# Side-chain swaps in a minibinder against a pyridoxamine 5'-phosphate oxidase N-terminal domain-containing protein

Sequence of the bacterial target: MSDKAFIDKFLSEVRVCRFSVTRKDGGQLIRPIWYIWEDGKFLISTKVSGVHTRIVRRNPNISVCVDKDTRPYAAVVCEGVVELVEGVGKDHDLIGRCARRYLPPDMAEKFMAGPVAQVERVRFVVHPKRWTVWDQGAAPPFAARAGVYA

Starting minibinder: MKYLLEVQIGEVKKTYELDSDDAEQLKSVIKEIKDIIKEVLGEEFAEDIETDDDDSPEELLEFIKDIVKEYGGFEGSKASLIEI

Predicted starting complex, target first:
């Protein structure tokens, strides 16, 4: 059972993603960001004036990595294209879902009442193009299947 | 084109007459606003405000519009950009 089933399960577990964008000079900028995995897409709510937003407006090709930092290690890497959804106001619908996913209920309430939740946002809808899956905990030989030997 | 930019972050209020074709002026104004945001609101608000050396005037003006959008609706701040 398939990389798709593993990807769906792994991305539904509570982990931040590492979201990579490409600057004008070809340099890579990577930031940890909250996401929702839904209908085969990453949903990200971020500040309209953020550096990621500026870069994505120019170059929507991105990479997303989600990994497990305890043994046995696992990771999902996605190369995808961002669809920018503008005019979402504070995007409390999506950023609220993120807050409840990543924070205990009382902290999610405090976050949503706090200043970071009061900024104008844009939504990134990430459409996947290519996947790389690594699961050290899978039946042997996992490393041969994933091609990764650290 | 000429614009009047008004920004208030907490108690700090600034007014700028912008020339939308003057990239160096626009970068300087963005930097000053970033520094005010950092001092008044903290690094988590300011850390993502960056310009590139080869940003065009059009890209810089669009960035200023985004900053105005973000801080114009934010409690404890005001911002507006009006063509003059």
């Amino acid at each position: 059972m398939s990389d798709k089933a593993f990807i769906d399960k792994f991305l539904s577990e509570v982990r931040v993603c590492r979201f990579s964008v490409t600057r004008k000079d070809g340099g890579q900028l990577i930031r940890p960001i909250w996401y929702i995995w839904e209908d085969g897409k990453f949903l990200i709510s971020t500040k309209v004036s953020g550096v990621h937003t500026r870069i994505v407006r120019r170059n929507p090709n991105i990479s997303v990595c989600v990994d497990k930092d305890t043994r046995p290690y696992a990771a999902v890497v996605c190369e995808g294209v961002v669809e920018l959804v503008e005019g979402v106001g504070k995007d409390h619908d999506l950023i609220g879902r993120c807050a409840r996913r990543y924070l205990p209920p009382d902290m999610a309430e405090k976050f949503m009442a706090g200043p970071v939740a009061q900024v104008e946002r844009v939504r990134f809808v990430v459409h996947p193009k290519r996947w790389t899956v690594w699961d050290q905990g899978a039946a042997p030989p996992f490393a041969a299947r994933a091609g990764v030997y650290a | 084109m000429k614009y009047l930019l008004e920004v208030q972050i907490g108690e700090v209020k600034k007014t700028y007459e912008l020339d939308s074709d003057d990239a160096e002026q626009l970068k300087s104004v963005i930097k000053e606003i970033k520094d005010i945001i950092k001092e008044v609101l903290g690094e988590e608000f300011a850390e993502d405000i960056e310009t590139d050396d080869d940003d065009s005037p059009e890209e810089l003006l669009e960035f200023i519009k985004d900053i105005v959008k973000e801080y114009g609706g934010f409690e404890g701040s005001k911002a507006s950009l009006i063509e003059i």

All structures and binding effects described here are computational predictions, and none rests on experiment.

## The acidic loop and neighboring helix

Step 1 is D48E. Binder Asp48, in a loop, forms a salt bridge with target Arg31, rests against Gly50 and shares a backbone hydrogen bond with Val51. Carrying D48E, the modelled complex appears as stable as that of the parent (the best design so far), and the swap is not kept. Glu48 retains these interactions and adds contact with target Val51. The charge is the same, and the extra length seems to offer little.

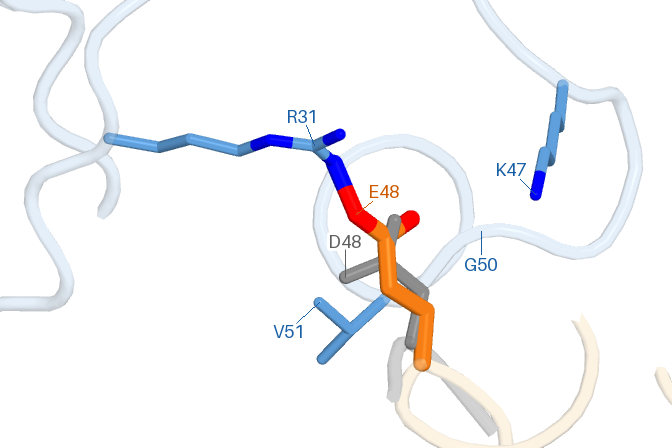
D48E near target Arg31, Lys47, Gly50 and Val51, with the old side chain gray, the new one orange and target residues blue. In every panel, a dashed line is a polar contact in that particular model; the text goes by what most predictions agree on, which may be fewer bonds.

Step 2 is T51I, at a binder loop residue that only grazes target Arg54. In terms of predicted binding, T51I makes the binder superior to the parent, and it is carried forward. Ile51 also only grazes that arginine, so the contacts do not explain the gain.

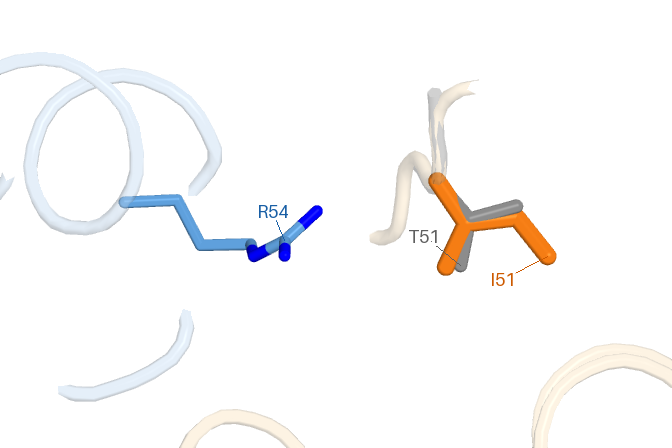
T51I with target Arg54.

Step 3 is F63L, in binder helix 2, where the aromatic ring lies against target Ser49 and Arg54. The predicted consequence is preserved binding, and the parent stands. Leu63 touches only target Arg54. Elsewhere, binder Glu50 gains a salt bridge to target Arg31, and binder Asp48 leaves target Gly50. A smaller hydrophobic group appears sufficient to cover the arginine's side chain.

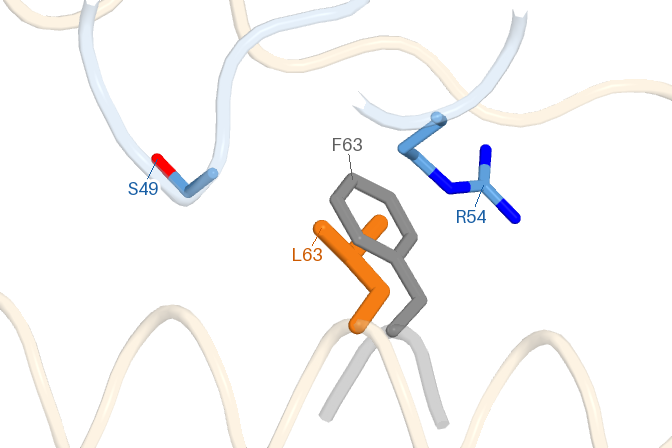
F63L with target Ser49 and Arg54.

Step 4 is D52E. Binder Asp52, in the loop, makes marginal contact with target Lys24 and Arg54. The swap can be called neutral for predicted binding and is not adopted here. The longer Glu52 reaches target Arg58 and forms a salt bridge. Such pairs compete with water at a protein surface, which may be why this one brings no clear benefit alone.

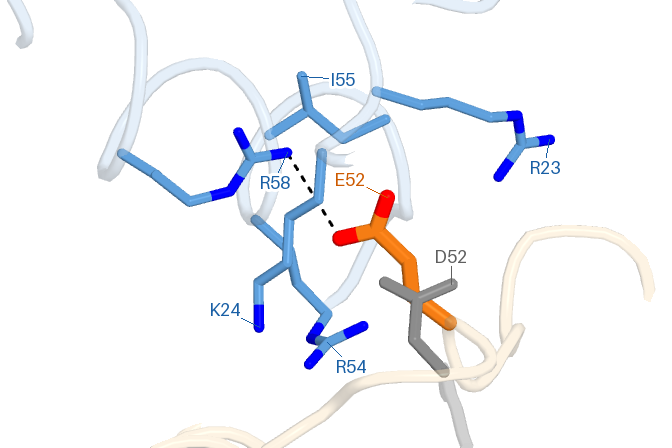
D52E among target Arg23, Lys24, Arg54, Ile55 and Arg58.

## Helix 2

Step 5 is E70K. Binder Glu70 contacts target Lys47, Val48, Ser49 and Val119, and hydrogen bonds to both the side chain and the backbone of Ser49. The computed binding outcome, with the parent as the point of comparison, is a loss, so the swap is dropped. Lys70 still touches target Ser49 and Val119, but loses the hydrogen bonds and brings a positive charge close to target Lys47. Both changes probably hurt, and a new salt bridge from binder Glu62 to target Arg57 does not compensate.

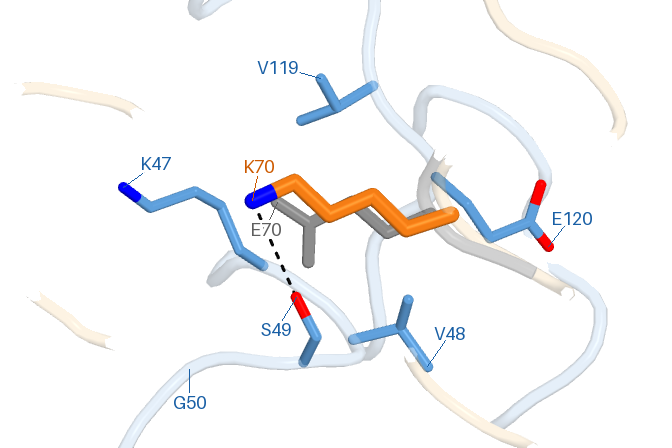
E70K beside target Lys47, Val48, Ser49, Gly50, Val119 and Glu120.

Step 6, E70Q, replaces the same glutamate, with its hydrogen bonds to target Ser49. By prediction, this variant may well bind more tightly than the parent, and it becomes the new parent. Gln70 keeps those bonds and the contacts with target Val48 and Val119, while binder Phe45 gains contact with Val119. An amide of the same length can plausibly satisfy the serine without the cost of stripping water from a charge between two valines.

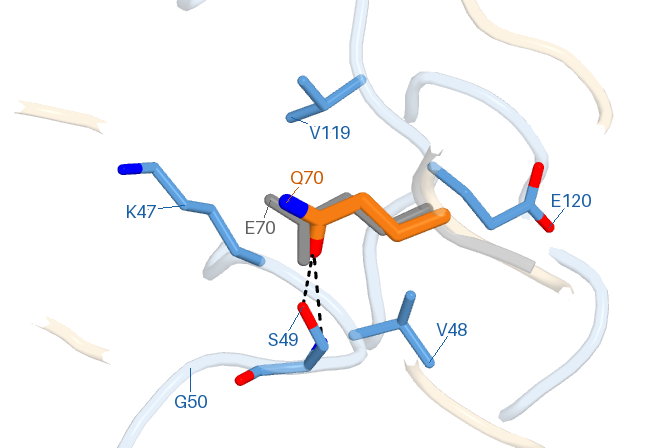
E70Q beside target Lys47, Val48, Ser49, Gly50, Val119 and Glu120.

Step 7 is L60Q, at a binder leucine that just brushes target Arg54. Carrying L60Q, the modelled complex appears less stable than the parent's, and leucine stays. Gln60 has no lasting contact with the target. Binder Asp48 also loses its backbone hydrogen bond to target Val51, and binder Asp54 its salt bridge to target Lys24. The leucine may therefore act from within the binder, supporting the loop that presents these residues.

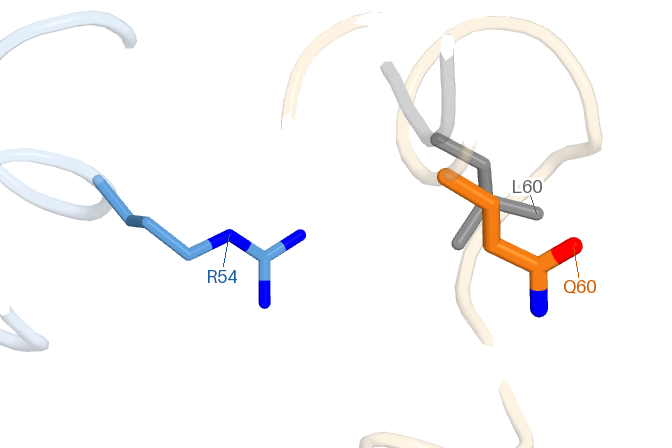
L60Q with target Arg54.

## Loops and surrounding positions

Step 8 combines F45V, D52E and F63L. Binder Phe45 lies against target Pro115, Val116 and Val119, binder Asp52 skims target Lys24 and Arg54, and binder Phe63 meets target Ser49 and Arg54. For predicted binding, the combination makes the binder superior to the parent, and all three swaps are kept.

Val45 retains target Pro115 and Val116, and Leu63 retains target Arg54. Glu52 now touches target Val51 and bridges to both Arg54 and Arg58. Binder Gln70 gains a backbone hydrogen bond with target Glu120, and binder Tyr71 reaches target Val119, although the salt bridges from binder Asp48 to target Arg31 and from binder Asp54 to target Lys24 lapse. Smaller hydrophobic groups may let the binder settle differently. D52E and F63L were each neutral on an earlier parent, but F45V is never tested alone, so no single swap can be credited.

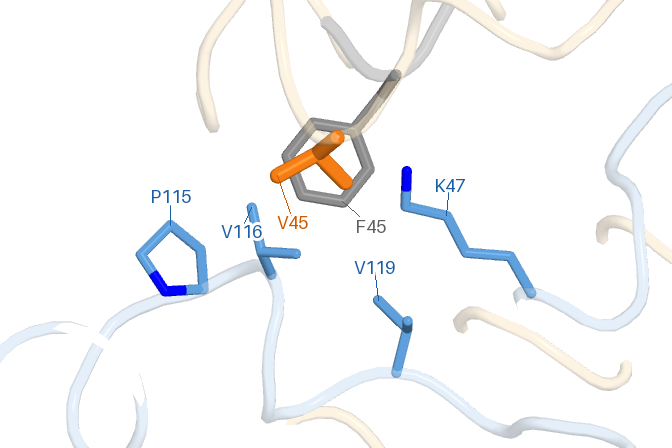
F45V with target Lys47, Pro115, Val116 and Val119.

Step 9 is D53E, at a binder loop residue on the fringe of target Lys24. The computed consequence is preserved binding, and the parent is unchanged. Glu53 remains just as peripheral, consistent with a position where either acid serves.

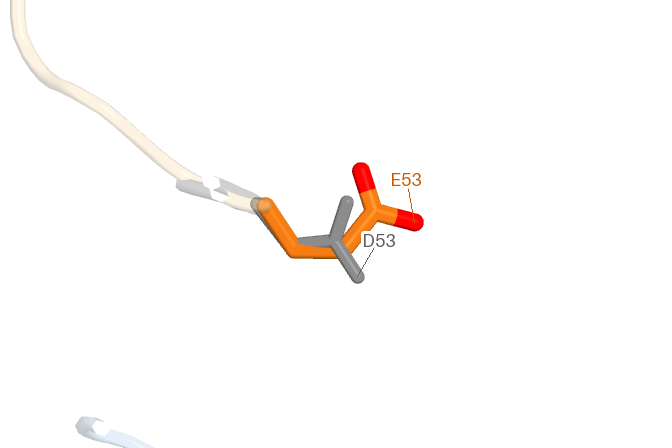
D53E, with no target residue near enough to be drawn.

Step 10 is E50H. Binder Glu50 forms a salt bridge with target Arg23, contacts Val51 and makes a backbone hydrogen bond to Arg54. This swap is a heavy loser for predicted binding and is discarded. His50 keeps the latter two interactions but not the salt bridge. Although binder Asp48 regains its bridge to target Arg31, a largely neutral histidine evidently cannot replace a carboxylate on this arginine-rich surface.

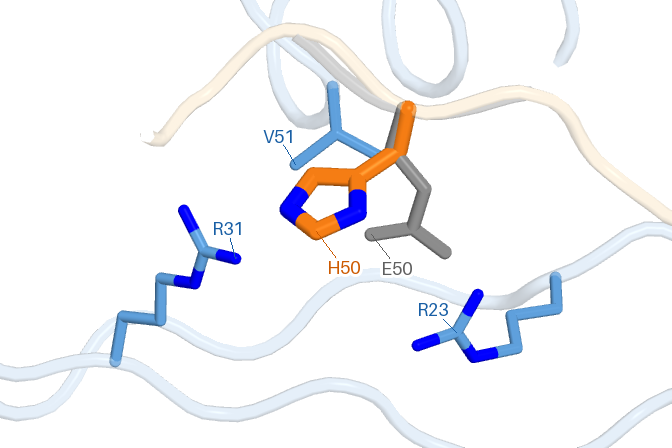
E50H with target Arg23, Arg31 and Val51.

Step 11 combines V29T, D53E, F74V and A79V. Binder Val29 in helix 1 and Ala79 in strand 3 make no sustained target contact. Binder Asp53 grazes target Lys24, and binder Phe74 covers target Pro115, Gln118 and Val119. The predicted binding outcome relative to the parent is a gain, and all four swaps go forward. Thr29 and Val79 remain off the interface, Glu53 sits near the like charge of target Asp25, and Val74 touches only target Val119. These contacts offer no evident reason for the gain. D53E was neutral alone, and the effects of the other three cannot be separated.

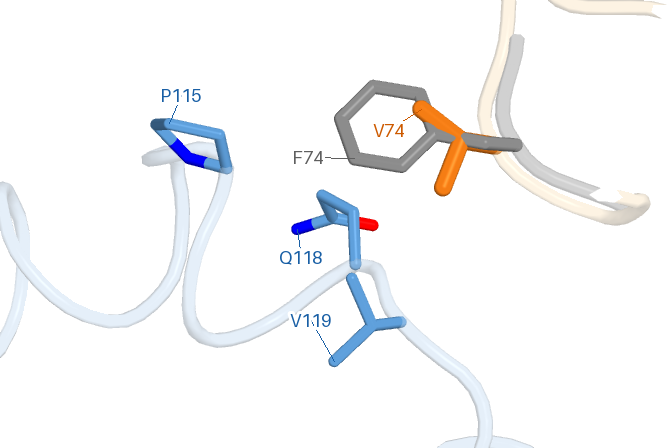
F74V with target Pro115, Gln118 and Val119.

Step 12 combines E47A, D48E and Q70N. Binder Glu47 lightly touches target Arg31. Binder Asp48 pairs with target Lys47, contacts Gly50 and bonds to the Val51 backbone. Binder Gln70 contacts target Lys47 and Val119 and hydrogen bonds with Val48, Ser49 and Glu120. In the prediction, this variant may well bind less tightly than the parent, and it is set aside.

Ala47 is out of contact, and Glu48 keeps only its backbone bond. The shorter Asn70 holds most of its hydrogen bonds, but loses the one to the target Ser49 backbone and no longer reaches target Lys47 or Val119. Lost charge pairing and reduced reach could both contribute, though D48E alone was tolerated earlier.

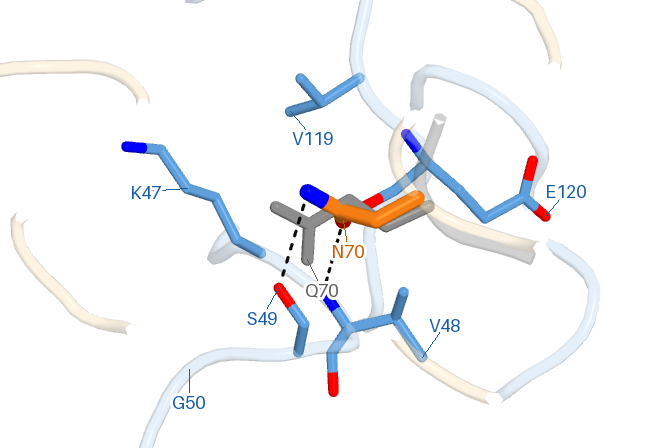
Q70N beside target Lys47, Val48, Ser49, Gly50, Val119 and Glu120.

## The binder's strands

Step 13 is T15E, in binder strand 2, where the threonine has no regular target partner. Carrying T15E, the modelled complex appears as stable as the parent's, and the swap is not retained. Glu15 finds no partner either, suggesting that its charge is poorly placed to help. Binder Glu53 is no longer close to target Asp25, without evident benefit.

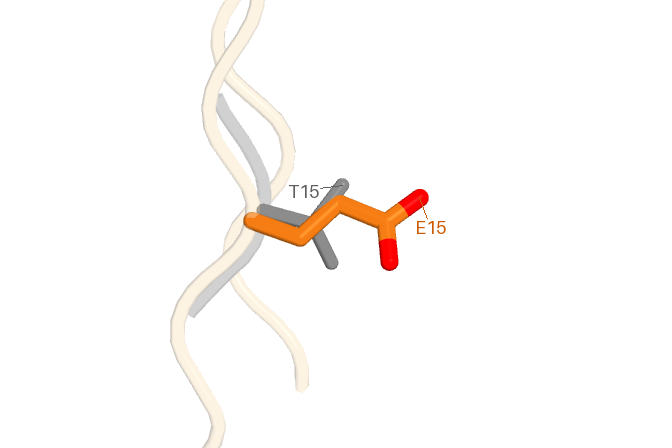
T15E, with no target residue close enough to show.

Step 14 is S77V, in binder strand 3, at a serine that also lies off the interface. In terms of computed binding, S77V makes the binder superior to the parent, and it is kept. Val77 does not engage the target, but binder Val74 gains contact with target Gln118. Valine favors strand conformations and may steady the adjoining loop, which would make the effect indirect.

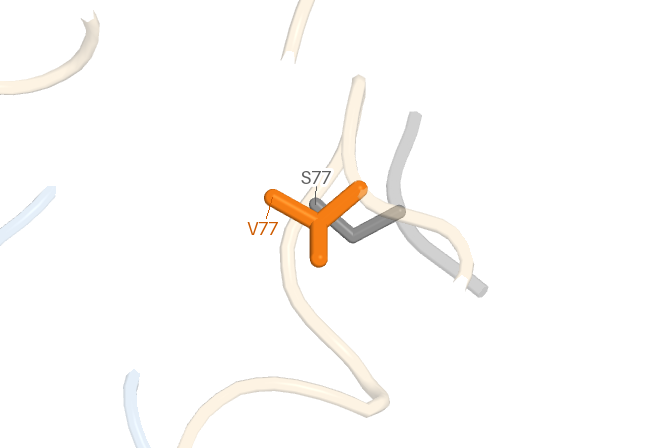
S77V, with no target residue within drawing range.

## Across the binding face

Step 15 combines V45I, D48N, E52Y and E59A. Binder Val45 touches target Pro115. The three acids all form salt bridges: Asp48 with target Arg31 and Lys47, Glu52 with target Arg54 and Arg58, and Glu59 with target Lys24. The predicted consequence is greatly weakened binding, and the parent stands. The variant cannot be placed reliably on the target, so its contacts are unknown. Removing three negative charges opposite a basic surface is a likely cause, though no one swap can be blamed.

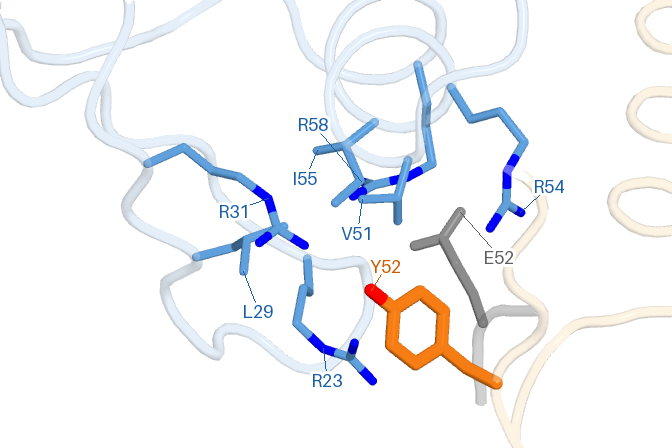
E52Y among target Arg23, Leu29, Arg31, Val51, Arg54, Ile55 and Arg58.

Step 16 is D66M. Binder Asp66, in helix 2, lies against target Val48 and Ser49 and forms a salt bridge with Arg57. The swap counts as neutral for predicted binding and is not carried forward. Met66 keeps only the target Ser49 contact, while binder Gln70 picks up target Val48. The Arg57 bridge thus seems dispensable, or is offset by nonpolar contact.

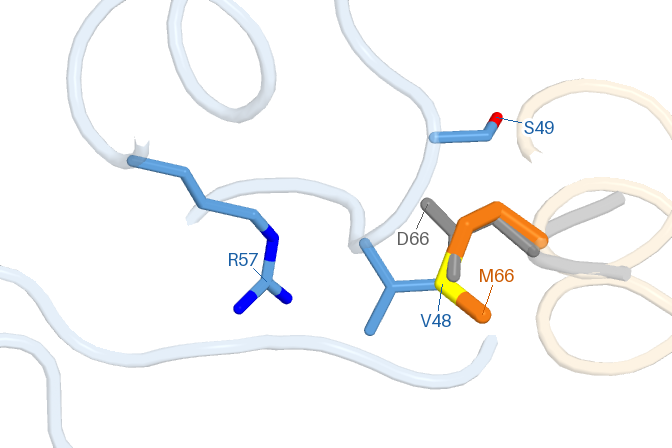
D66M with target Val48, Ser49 and Arg57.

Step 17 combines E52D, Q70E and V74F, each restoring a starting residue. Binder Glu52 touches target Val51 and bridges to Arg54 and Arg58. Binder Gln70 contacts target Lys47, Ser49 and Val119 and hydrogen bonds with Val48, Ser49 and Glu120. Binder Val74 meets target Gln118 and Val119. The computed binding outcome against the parent is a large loss, and none of the swaps is kept.

Asp52 falls short of both salt bridges. Glu70 loses the hydrogen bond to the target Val48 backbone, and Phe74 regains target Pro115 without rescuing the design. A cost from Q70E would agree with step 6, but this variant does not show how the loss divides among the three.

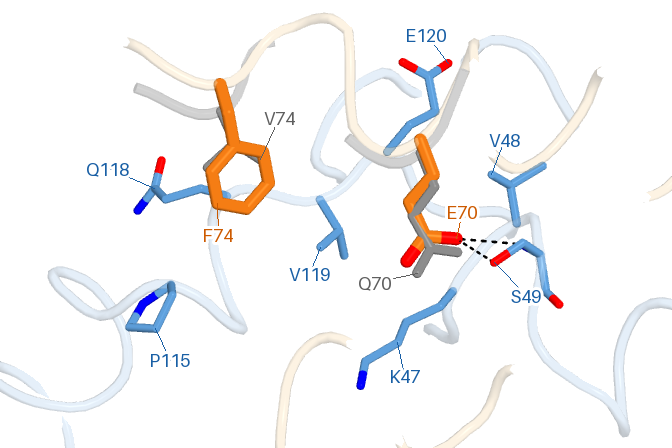
Q70E and V74F with target Lys47, Val48, Ser49, Pro115, Gln118, Val119 and Glu120.

Step 18 is G73L, at a binder loop glycine that makes only glancing contact with target Lys90 and Gln118. Taken alone, the variant may well bind as tightly as the parent, according to the prediction, and the parent is retained. Leu73 reaches target Gly89, Lys90 and Glu120, and binder Lys69 gains a salt bridge to target Glu86. Leucine may simply have little hydrophobic surface to bury against this polar rim.

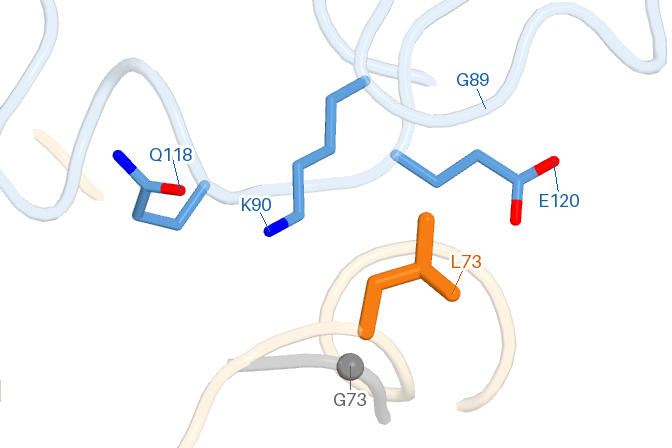
G73L with target Gly89, Lys90, Gln118 and Glu120.

## The interface as a whole

The best design overall comes from step 14 and carries V29T, F45V, T51I, D52E, D53E, F63L, E70Q, F74V, S77V and A79V. It is predicted to bind far better than the starting design, and its interface is modelled with confidence.

Final minibinder: MKYLLEVQIGEVKKTYELDSDDAEQLKSTIKEIKDIIKEVLGEEVAEDIEIEEDDSPEELLELIKDIVKQYGGVEGVKVSLIEI

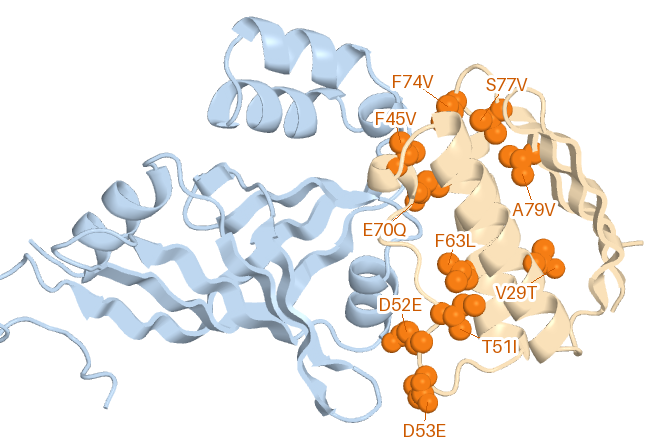
The final complex, with the target pale blue, the binder pale orange and side chains that differ from the start as orange spheres.

The predictions favor an acidic binder loop facing the target's basic surface. The clearest requirement is an acid at binder position 50, where glutamate pairs with target Arg23. Around it, binder Asp48 pairs with target Arg31 and Lys47, binder Glu52 is long enough to reach target Arg54 and Arg58, and binder Asp55 and Glu59 pair with target Lys24, although the need for each of these charges is not established individually.

At binder position 70, the predictions favor glutamine, a neutral side chain able to hydrogen bond with target Ser49 while reaching Val119. Modest hydrophobic residues suffice nearby: valines at binder positions 45 and 74 against the target's Pro115 to Val119 stretch, and leucine at 63 against target Arg54. Binder Ile51, Leu60 and Val77 are also favored despite little or no direct contact.

The changes to avoid, on these predictions, are neutralizing binder Glu50, removing several interface acids together, placing lysine at position 70 beside target Lys47, and replacing Leu60 with a polar residue such as glutamine. Extra contacts at the rim bring no predicted gain in themselves.